Scientist: An arginine stands on one of the strands that form this site on the copper chaperone PCu(A)C, our target. The binder is a nanobody, and both chains are numbered sequentially, without an antibody numbering scheme.

The target is: MMRWMMTLLAGLLTAVAADAHEAAGQHGGRTTDVGAYHVELVAKGETVDLFVTNAKQEPVSAGGFKGAAILVLGGKATRIPLAPAEGNRLSGTAPMALGERPKGAVQLTGPDGATANGKLH

The starting binder is: QLQLVESGGGLVQPGGSLRLSCEASGFISSLNEDYWYRQAPGKQRELVAFILRGGVTDYADSVKGRFTISRDNAKNTVYLQMNSLRPEDTAIYYCAKFVERRGYLYDYWGKGTPVTVSS

Computed backbone of the complex, before any changes:
């Protein structure tokens, strides 16, 4: 679990269970498309999580990705960096507890260096 | 060094339109995030609109449906089309760019262009 390589394999297996459960929104968050990927943003407390799946809705290992959430907090665009965590999850910390559904966007940079953005609805 | 210059502000009657421009010069990255902010007298600066890489846009609720942000990459220029202007839109308008290089975030700001909406 603590080793990123074992976590990646375990995370992929865990994300297969997520596929068995259902489609978008399986973690209770907001879903959007970002380039070739499907993502789900979950904001709880100060934690921002991003779960990444491919076009076939299969979990994608977060290793090699970089992400950001650009959230409008208090009338100001706030960029929250998201770094690879376990499985298909990237994670970051907001500077304050998050409201229910702040406006914003998600940015994802894949292992090939390509960057795309998706709007949060 | 990246520099931003706003233009297109002025005096306009309620219900009128203005188009603001923000021209960037110096080092320019196509991966930039572009923002319009405004600051009314005695108030804090507030976000008006943003446009991200790939053309993803959003707006403050107070301007949604009236203002449009756009970008011309060939001219290194970001625009804010402001329609149906109201007295409460009176402010100094600033453009801003955020650039990420090697894990560091840099923000660049213009000096602002004043907009007055008054009869």
């Amino acid at each position: 679990m603590m080793r990123w390589m074992m976590t990646l394999l375990a995370g992929l297996l865990t994300a297969v269970a997520a596929d068995a459960h259902e489609a978008a929104g399986q973690h209770g968050g907001r879903t959007t498309d970002v380039g070739a990927y499907h993502v789900e943003l979950v904001a709880k407390g100060e934690t921002v999580d991003l779960f990444v799946t491919n076009a076939k809705q299969e979990p994608v290992s977060a290793g090699g990705f970089k992400g950001a959430a650009i959230l409008v907090l208090g009338g100001k665009a706030t960029r929250i960096p998201l770094a690879p965590a376990e499985g298909n999850r990237l994670s970051g910390t907001a500077p304050m507890a998050l409201g229910e559904r702040p406006k914003g966007a998600v940015q994802l940079t894949g292992p090939d260096g390509a960057t795309a953005n998706g709007k949060l609805h | 060094q990246l520099q931003l210059v706003e233009s297109g502000g002025g005096l306009v009657q309620p219900g009128g339109s203005l188009r603001l421009s923000c021209e960037a010069s110096g080092f320019i990255s196509s991966l930039n995030e572009d923002y319009w902010y405004r600051q009314a007298p005695g108030k804090q600066r507030e976000l008006v609109a943003f446009i991200l890489r790939g053309g993803v846009t959003d707006y403050a609720d107070s301007v949604k449906g009236r203002f449009t942000i756009s970008r011309d990459n060939a001219k290194n220029t970001v625009y804010l089309q402001m329609n149906s202007l109201r007295p409460e839109d009176t402010a100094i308008y600033y453009c801003a760019k955020f650039v990420e290089r090697r894990g560091y975030l840099y923000d660049y700001w213009g000096k602002g262009t004043p907009v007055t909406v008054s009869s």

Colleague: All the structures and binding effects we discuss are predicted, and none is measured. Each candidate makes replacements in the reference, meaning the best binder so far.

Scientist: Take E33->L + L52->H. E33, in CDR1, forms a salt bridge with that arginine, target R79, and a hydrogen bond to target Q107. L52, in CDR2, rests against target N117. What happens?

Colleague: This candidate is far less likely to bind, by the model, and has no reliable placement on the target. Leucine cannot make glutamate's polar contacts, which may be the cause, but the histidine could also contribute.

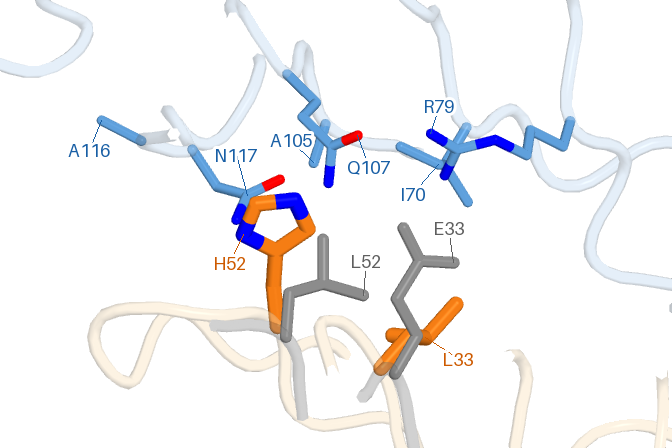
E33->L + L52->H is overlaid on the earlier pose, with old side chains gray, new ones orange, and target I70, R79, A105, Q107, A116 and N117 blue. Throughout, dashed lines are the polar contacts of just the one model drawn; the text goes by what most predictions agree on, which may be fewer bonds.

Scientist: And E33->V alone, at the same contact with target R79 and Q107?

Colleague: The modelled interaction gets far weaker, and no dependable complex emerges. Here position 33 is responsible. Valine is short and nonpolar, so it presumably leaves both target residues without their partner.

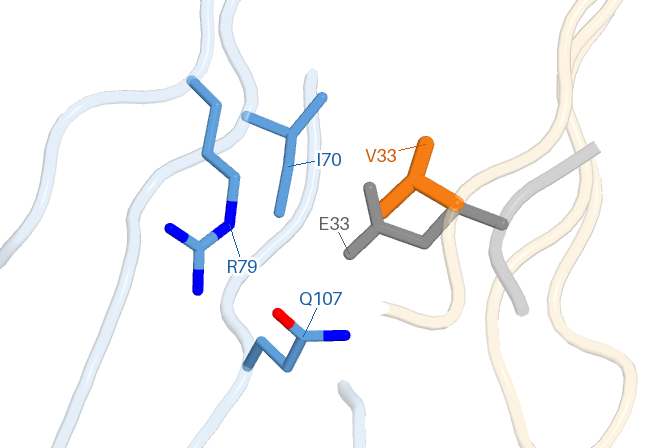
E33->V is shown with target I70, R79 and Q107.

Scientist: E33->D + E100->Y keeps an acid opposite target R79. E100, in CDR3, has no steady target contact.

Colleague: Binding is much less likely, by the model, and the pose is uncertain. Aspartate is one carbon shorter and may not reach both partners, though its effect cannot be separated from the tyrosine's.

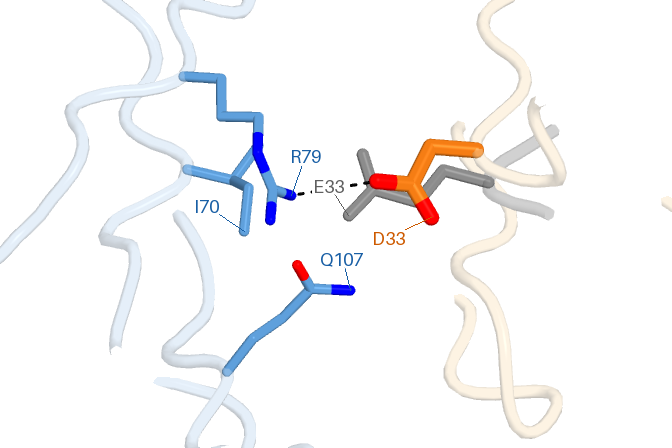
E33->D is shown with target I70, R79 and Q107.

Scientist: What about Y35->W + R53->K? Y35, in CDR1, lies against target A77. R53, in CDR2, touches and hydrogen-bonds to target T115, while its backbone bonds to target N117.

Colleague: The modelled interaction becomes far weaker, with no trustworthy pose to inspect. The larger tryptophan ring might crowd the surface around A77, but this pair alone cannot assign the blame.

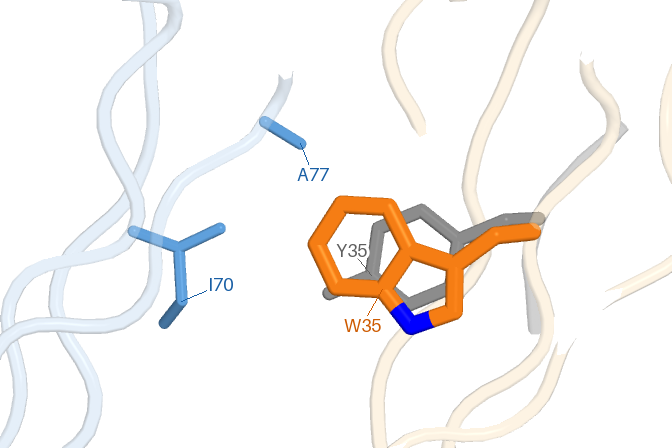
Y35->W appears beside target I70 and A77.

Scientist: In L52->N + F98->I, the leucine contacts target N117, and the phenylalanine, in CDR3, only grazes target A77.

Colleague: By the model, this binder is far less likely to bind, and it finds no settled position. Either replacement could remove useful nonpolar packing, but there are no contacts to check that against.

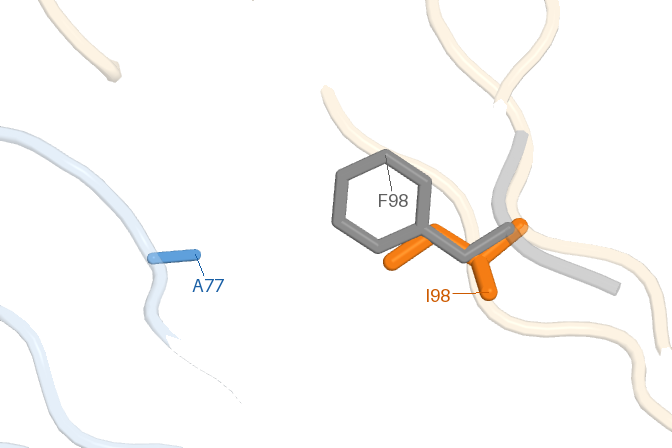
F98->I is overlaid on the earlier pose near target A77.

Scientist: How does T57->W fare? This CDR2 threonine hydrogen-bonds to target K119 through its backbone.

Colleague: The modelled interaction is about the same, so the start remains the reference. Tryptophan keeps that bond, probably because a backbone contact depends little on the side chain.

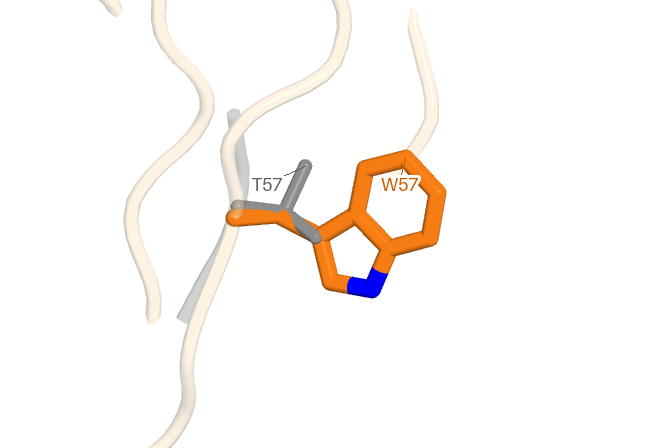
T57->W is shown, with no target residue near enough to draw.

Scientist: And R53->K by itself, where arginine meets target T115 and the backbone bonds to target N117?

Colleague: The modelled interaction gets stronger, and this candidate becomes the reference. Lysine keeps the backbone bond and loses the T115 contacts, so the contacts do not explain the gain. The result does suggest that tryptophan was the trouble in Y35->W + R53->K.

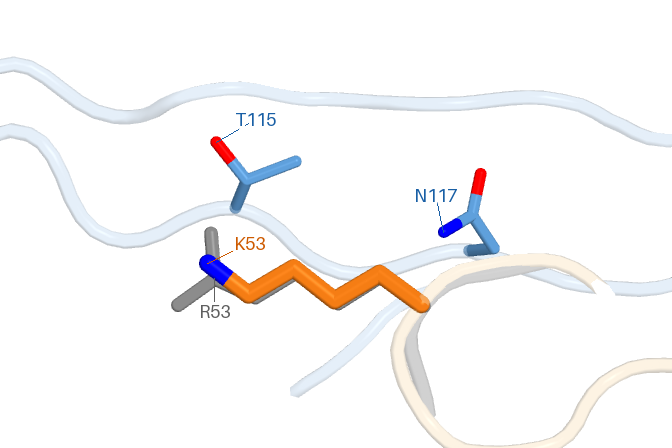
R53->K is shown with target T115 and N117.

Scientist: L52->A + K53->A changes two neighbours that meet target N117, one by packing and one through its backbone.

Colleague: That pair is much less likely to bind, by the model, and yields no convincing complex. Alanine can still make backbone bonds, so lost leucine packing is a plausible cause, although neither replacement is isolated.

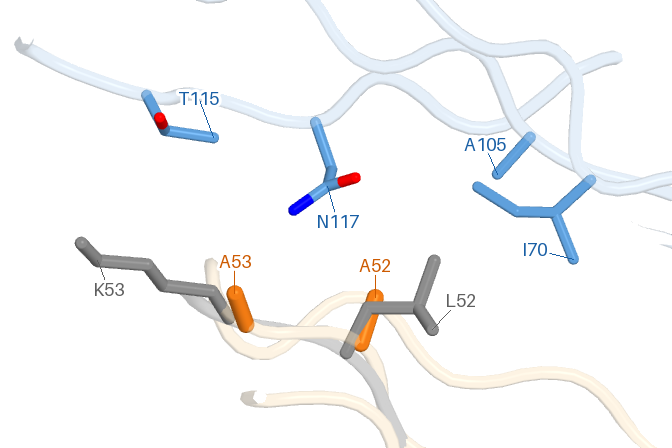
L52->A + K53->A is overlaid on the earlier pose with target I70, A105, T115 and N117.

Scientist: What does D58->R do? D58, in CDR2, lies against target K119 and forms a salt bridge with it.

Colleague: It makes the modelled interaction far weaker and leaves the pose unresolved. Arginine would bring a positive charge near target K119 and K103, likely turning attraction into repulsion.

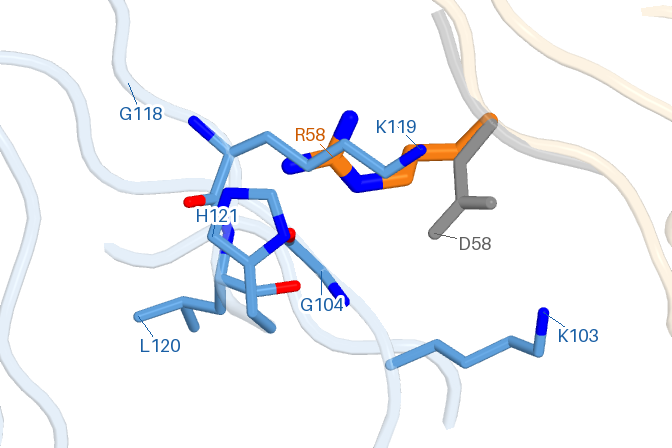
D58->R is overlaid on the earlier pose with target K103, G104, G118, K119, L120 and H121.

Scientist: And D58->P, replacing the same partner of target K119?

Colleague: Binding is again far less likely, by the model, with no reliable placement. Proline removes the charge and also constrains the backbone, which may disturb the hydrogen bonds made by binder T57 and Y59 on either side.

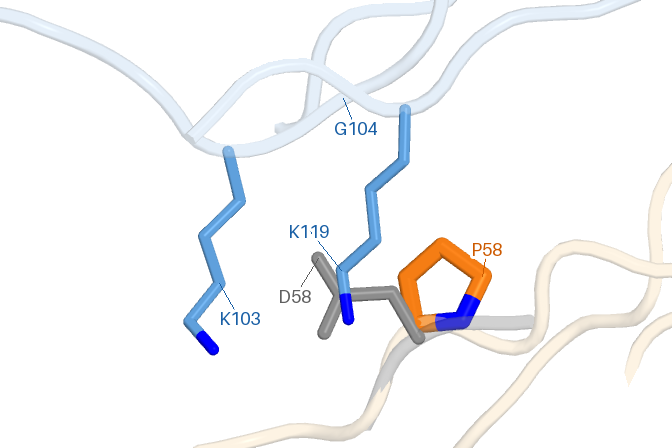
D58->P is overlaid on the earlier pose with target K103, G104 and K119.

Scientist: Y104->K changes a CDR3 residue that has no lasting contact with the target.

Colleague: The modelled interaction is essentially unchanged, and the reference stays. Lysine makes no steady contact either, which probably explains the tolerance.

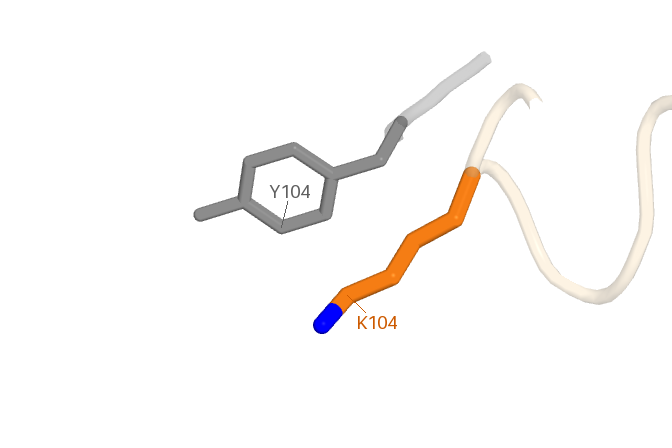
Y104->K is shown, with no target residue within drawing distance.

Scientist: Also in CDR3, what about F98->T + L105->P? In the reference, both residues lean on target R79.

Colleague: This candidate is more likely to bind, by the model, so both replacements join K53 in the reference. P105 still lies against R79, while T98 has no steady target contact. The pair might favor a useful loop shape, but the contacts offer no clear reason, and neither earns the credit alone.

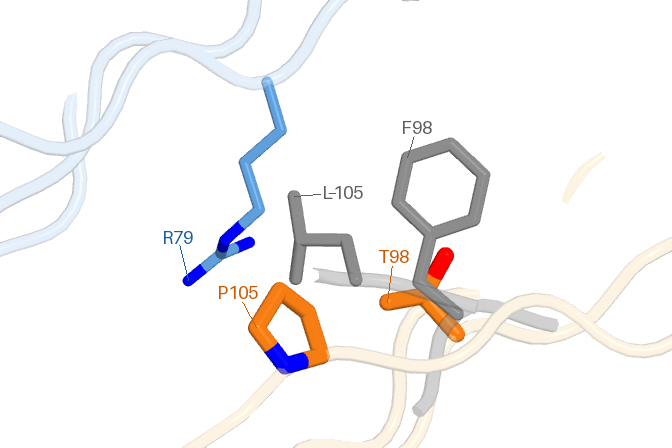
F98->T + L105->P is shown by target R79, with the old binder overlaid on the new pose.

Scientist: Consider L31->T + V56->I. L31, in CDR1, just brushes target Q107, and V56, in CDR2, sits against target N117 and K119.

Colleague: The modelled interaction gets much weaker. T31 has no steady contact, and I56 meets target N117 and G118 but not K119. Binder E33 also loses its bond to Q107, and binder F50 leaves target G104. Either replacement may shift how the binder sits.

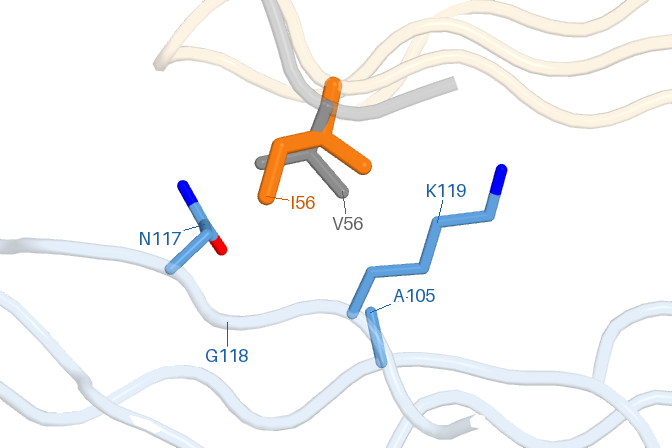
V56->I appears with target A105, N117, G118 and K119.

Scientist: What follows from K53->S + P105->S? K53 has the backbone bond to target N117, and P105 rests on target R79.

Colleague: By the model, binding becomes far less likely. S53 keeps the backbone bond and adds a hydrogen bond to N117, but S105 hardly reaches R79. Binder E33 loses its bond to target Q107, and binder L52 loses a contact with target I70. The extra bond apparently cannot offset those losses.

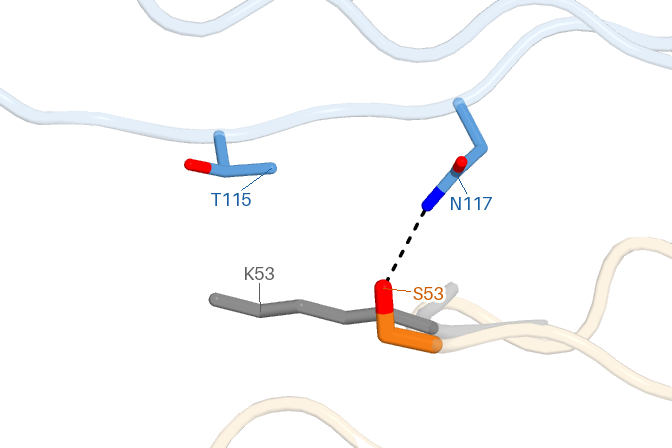
K53->S is shown with target T115 and N117.

Scientist: And D58->E + P105->L? In this reference, D58 forms salt bridges with target K103 and K119 and lies against the latter. P105 contacts target R79.

Colleague: The modelled interaction gets stronger, making this the reference. E58 keeps the K119 salt bridge, lies along K103 and hydrogen-bonds to the backbone of target G104. The restored L105 rests on R79. Binder L47 gains contact with target K76, and binder F50 with target I70 and A77.

Binder K64 is also no longer near the like charge of K103, although binder L52 loses I70 and binder E100 loses a salt bridge to target K66. Glutamate's longer reach may seat the binder better, but the leucine could contribute too.

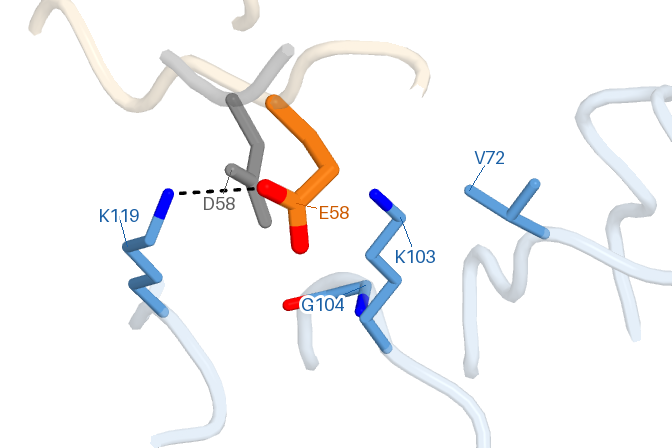
D58->E is shown with target V72, K103, G104 and K119.

Scientist: What about E33->Y + T57->I? E33 pairs with target R79 and Q107, and the T57 backbone bonds to target K119.

Colleague: The modelled interaction gets weaker. Y33 lies against target I70, R79 and Q107 and hydrogen-bonds to R79 and Q107, while I57 keeps the backbone bond. However, the salt bridge is gone, binder L47 leaves target K76, and binder E58 loses its bond to target G104. Since position 57 tolerates tryptophan, the missing charge at 33 is the likelier cause.

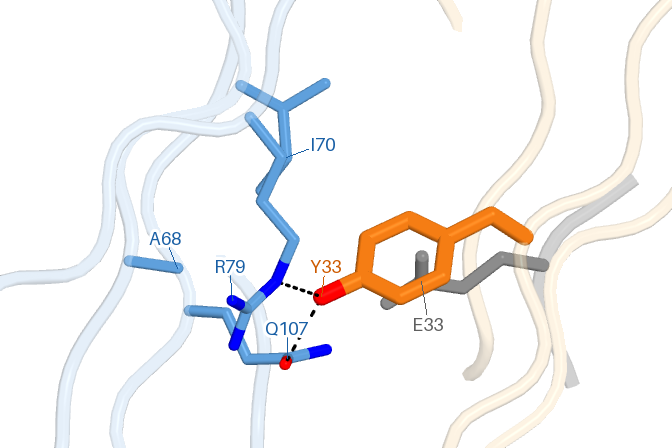
E33->Y appears with target A68, I70, R79 and Q107.

Scientist: In G55->D + E58->Y, the CDR2 glycine has no steady contact, while E58 meets target K103, G104 and K119.

Colleague: It is about as likely to bind, by the model, so the reference holds. D55 has no steady contact, and Y58 lies against target V72 and K103. Binder F50 loses target A77, and binder Y59 loses its backbone bond to K103. Ring packing may compensate for the lost polar contacts, so an acid at 58 seems dispensable, at least alongside D55.

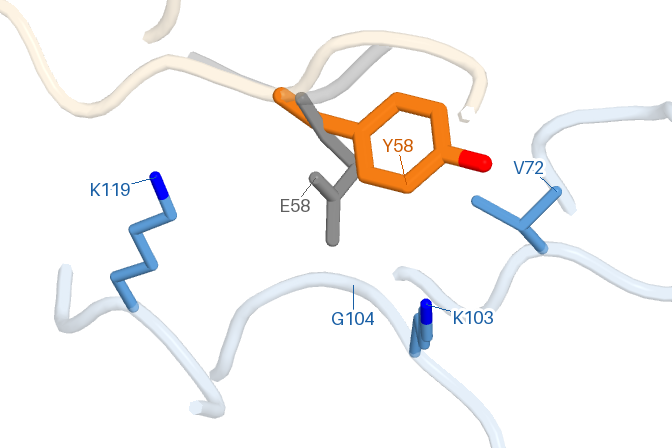
E58->Y is shown with target V72, K103, G104 and K119.

Scientist: And Y59->H, in CDR2, where the backbone bonds to target K103?

Colleague: The modelled interaction stays roughly level, and the replacement is not kept. The backbone bond persists, as expected if the side chain matters little. Binder E58 gains a salt bridge with K103, but binder K64 brings a like charge close, and these effects may cancel.

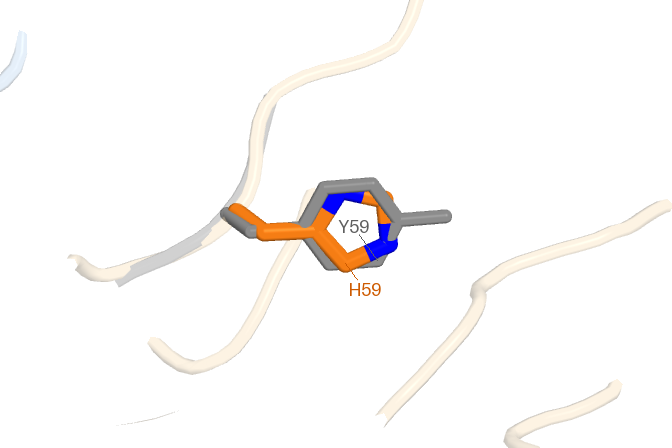
Y59->H is shown, with no target residue close enough to include.

Scientist: Which candidate ranks highest overall?

Colleague: The one carrying R53->K + D58->E + F98->T, with leucine at 105 as in the start. Its modelled interaction is far stronger than the starting binder's, and its interface is predicted with confidence.

Its sequence is: QLQLVESGGGLVQPGGSLRLSCEASGFISSLNEDYWYRQAPGKQRELVAFILKGGVTEYADSVKGRFTISRDNAKNTVYLQMNSLRPEDTAIYYCAKTVERRGYLYDYWGKGTPVTVSS

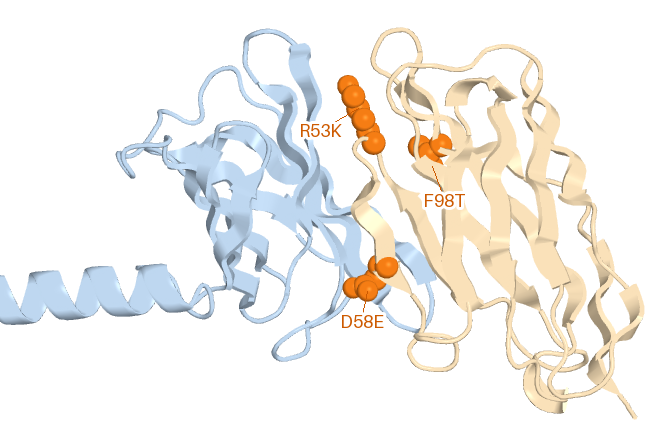
The whole final complex has the target in pale blue, the binder in pale orange, and the side chains that differ from the start as orange spheres.

Scientist: So what does this target want from a binder?

Colleague: The predictions favor acids facing its positive residues: binder E33 at target R79 and Q107, binder E58 at target K119, and binder D61 at target K103. They also favor nonpolar packing, with leucine or proline at binder 105 against R79, and binder L52 and V56 along target N117. Binder Y35, L47 and F50 cover the patch around target I70, V72 and A77, and binder Y37 bonds to the A77 backbone, although no candidate varies positions 37, 47, 50 or 61.

Binder positions 53, 57 and 59 contribute backbone hydrogen bonds. Lysine is preferred to arginine at 53, while 57 and 59 accept other side chains. The predictions disfavor giving up glutamate at 33, placing arginine or proline at 58, and probably enlarging 35 to tryptophan. Replacing L52 or V56 also looks risky, though that evidence comes only from paired replacements.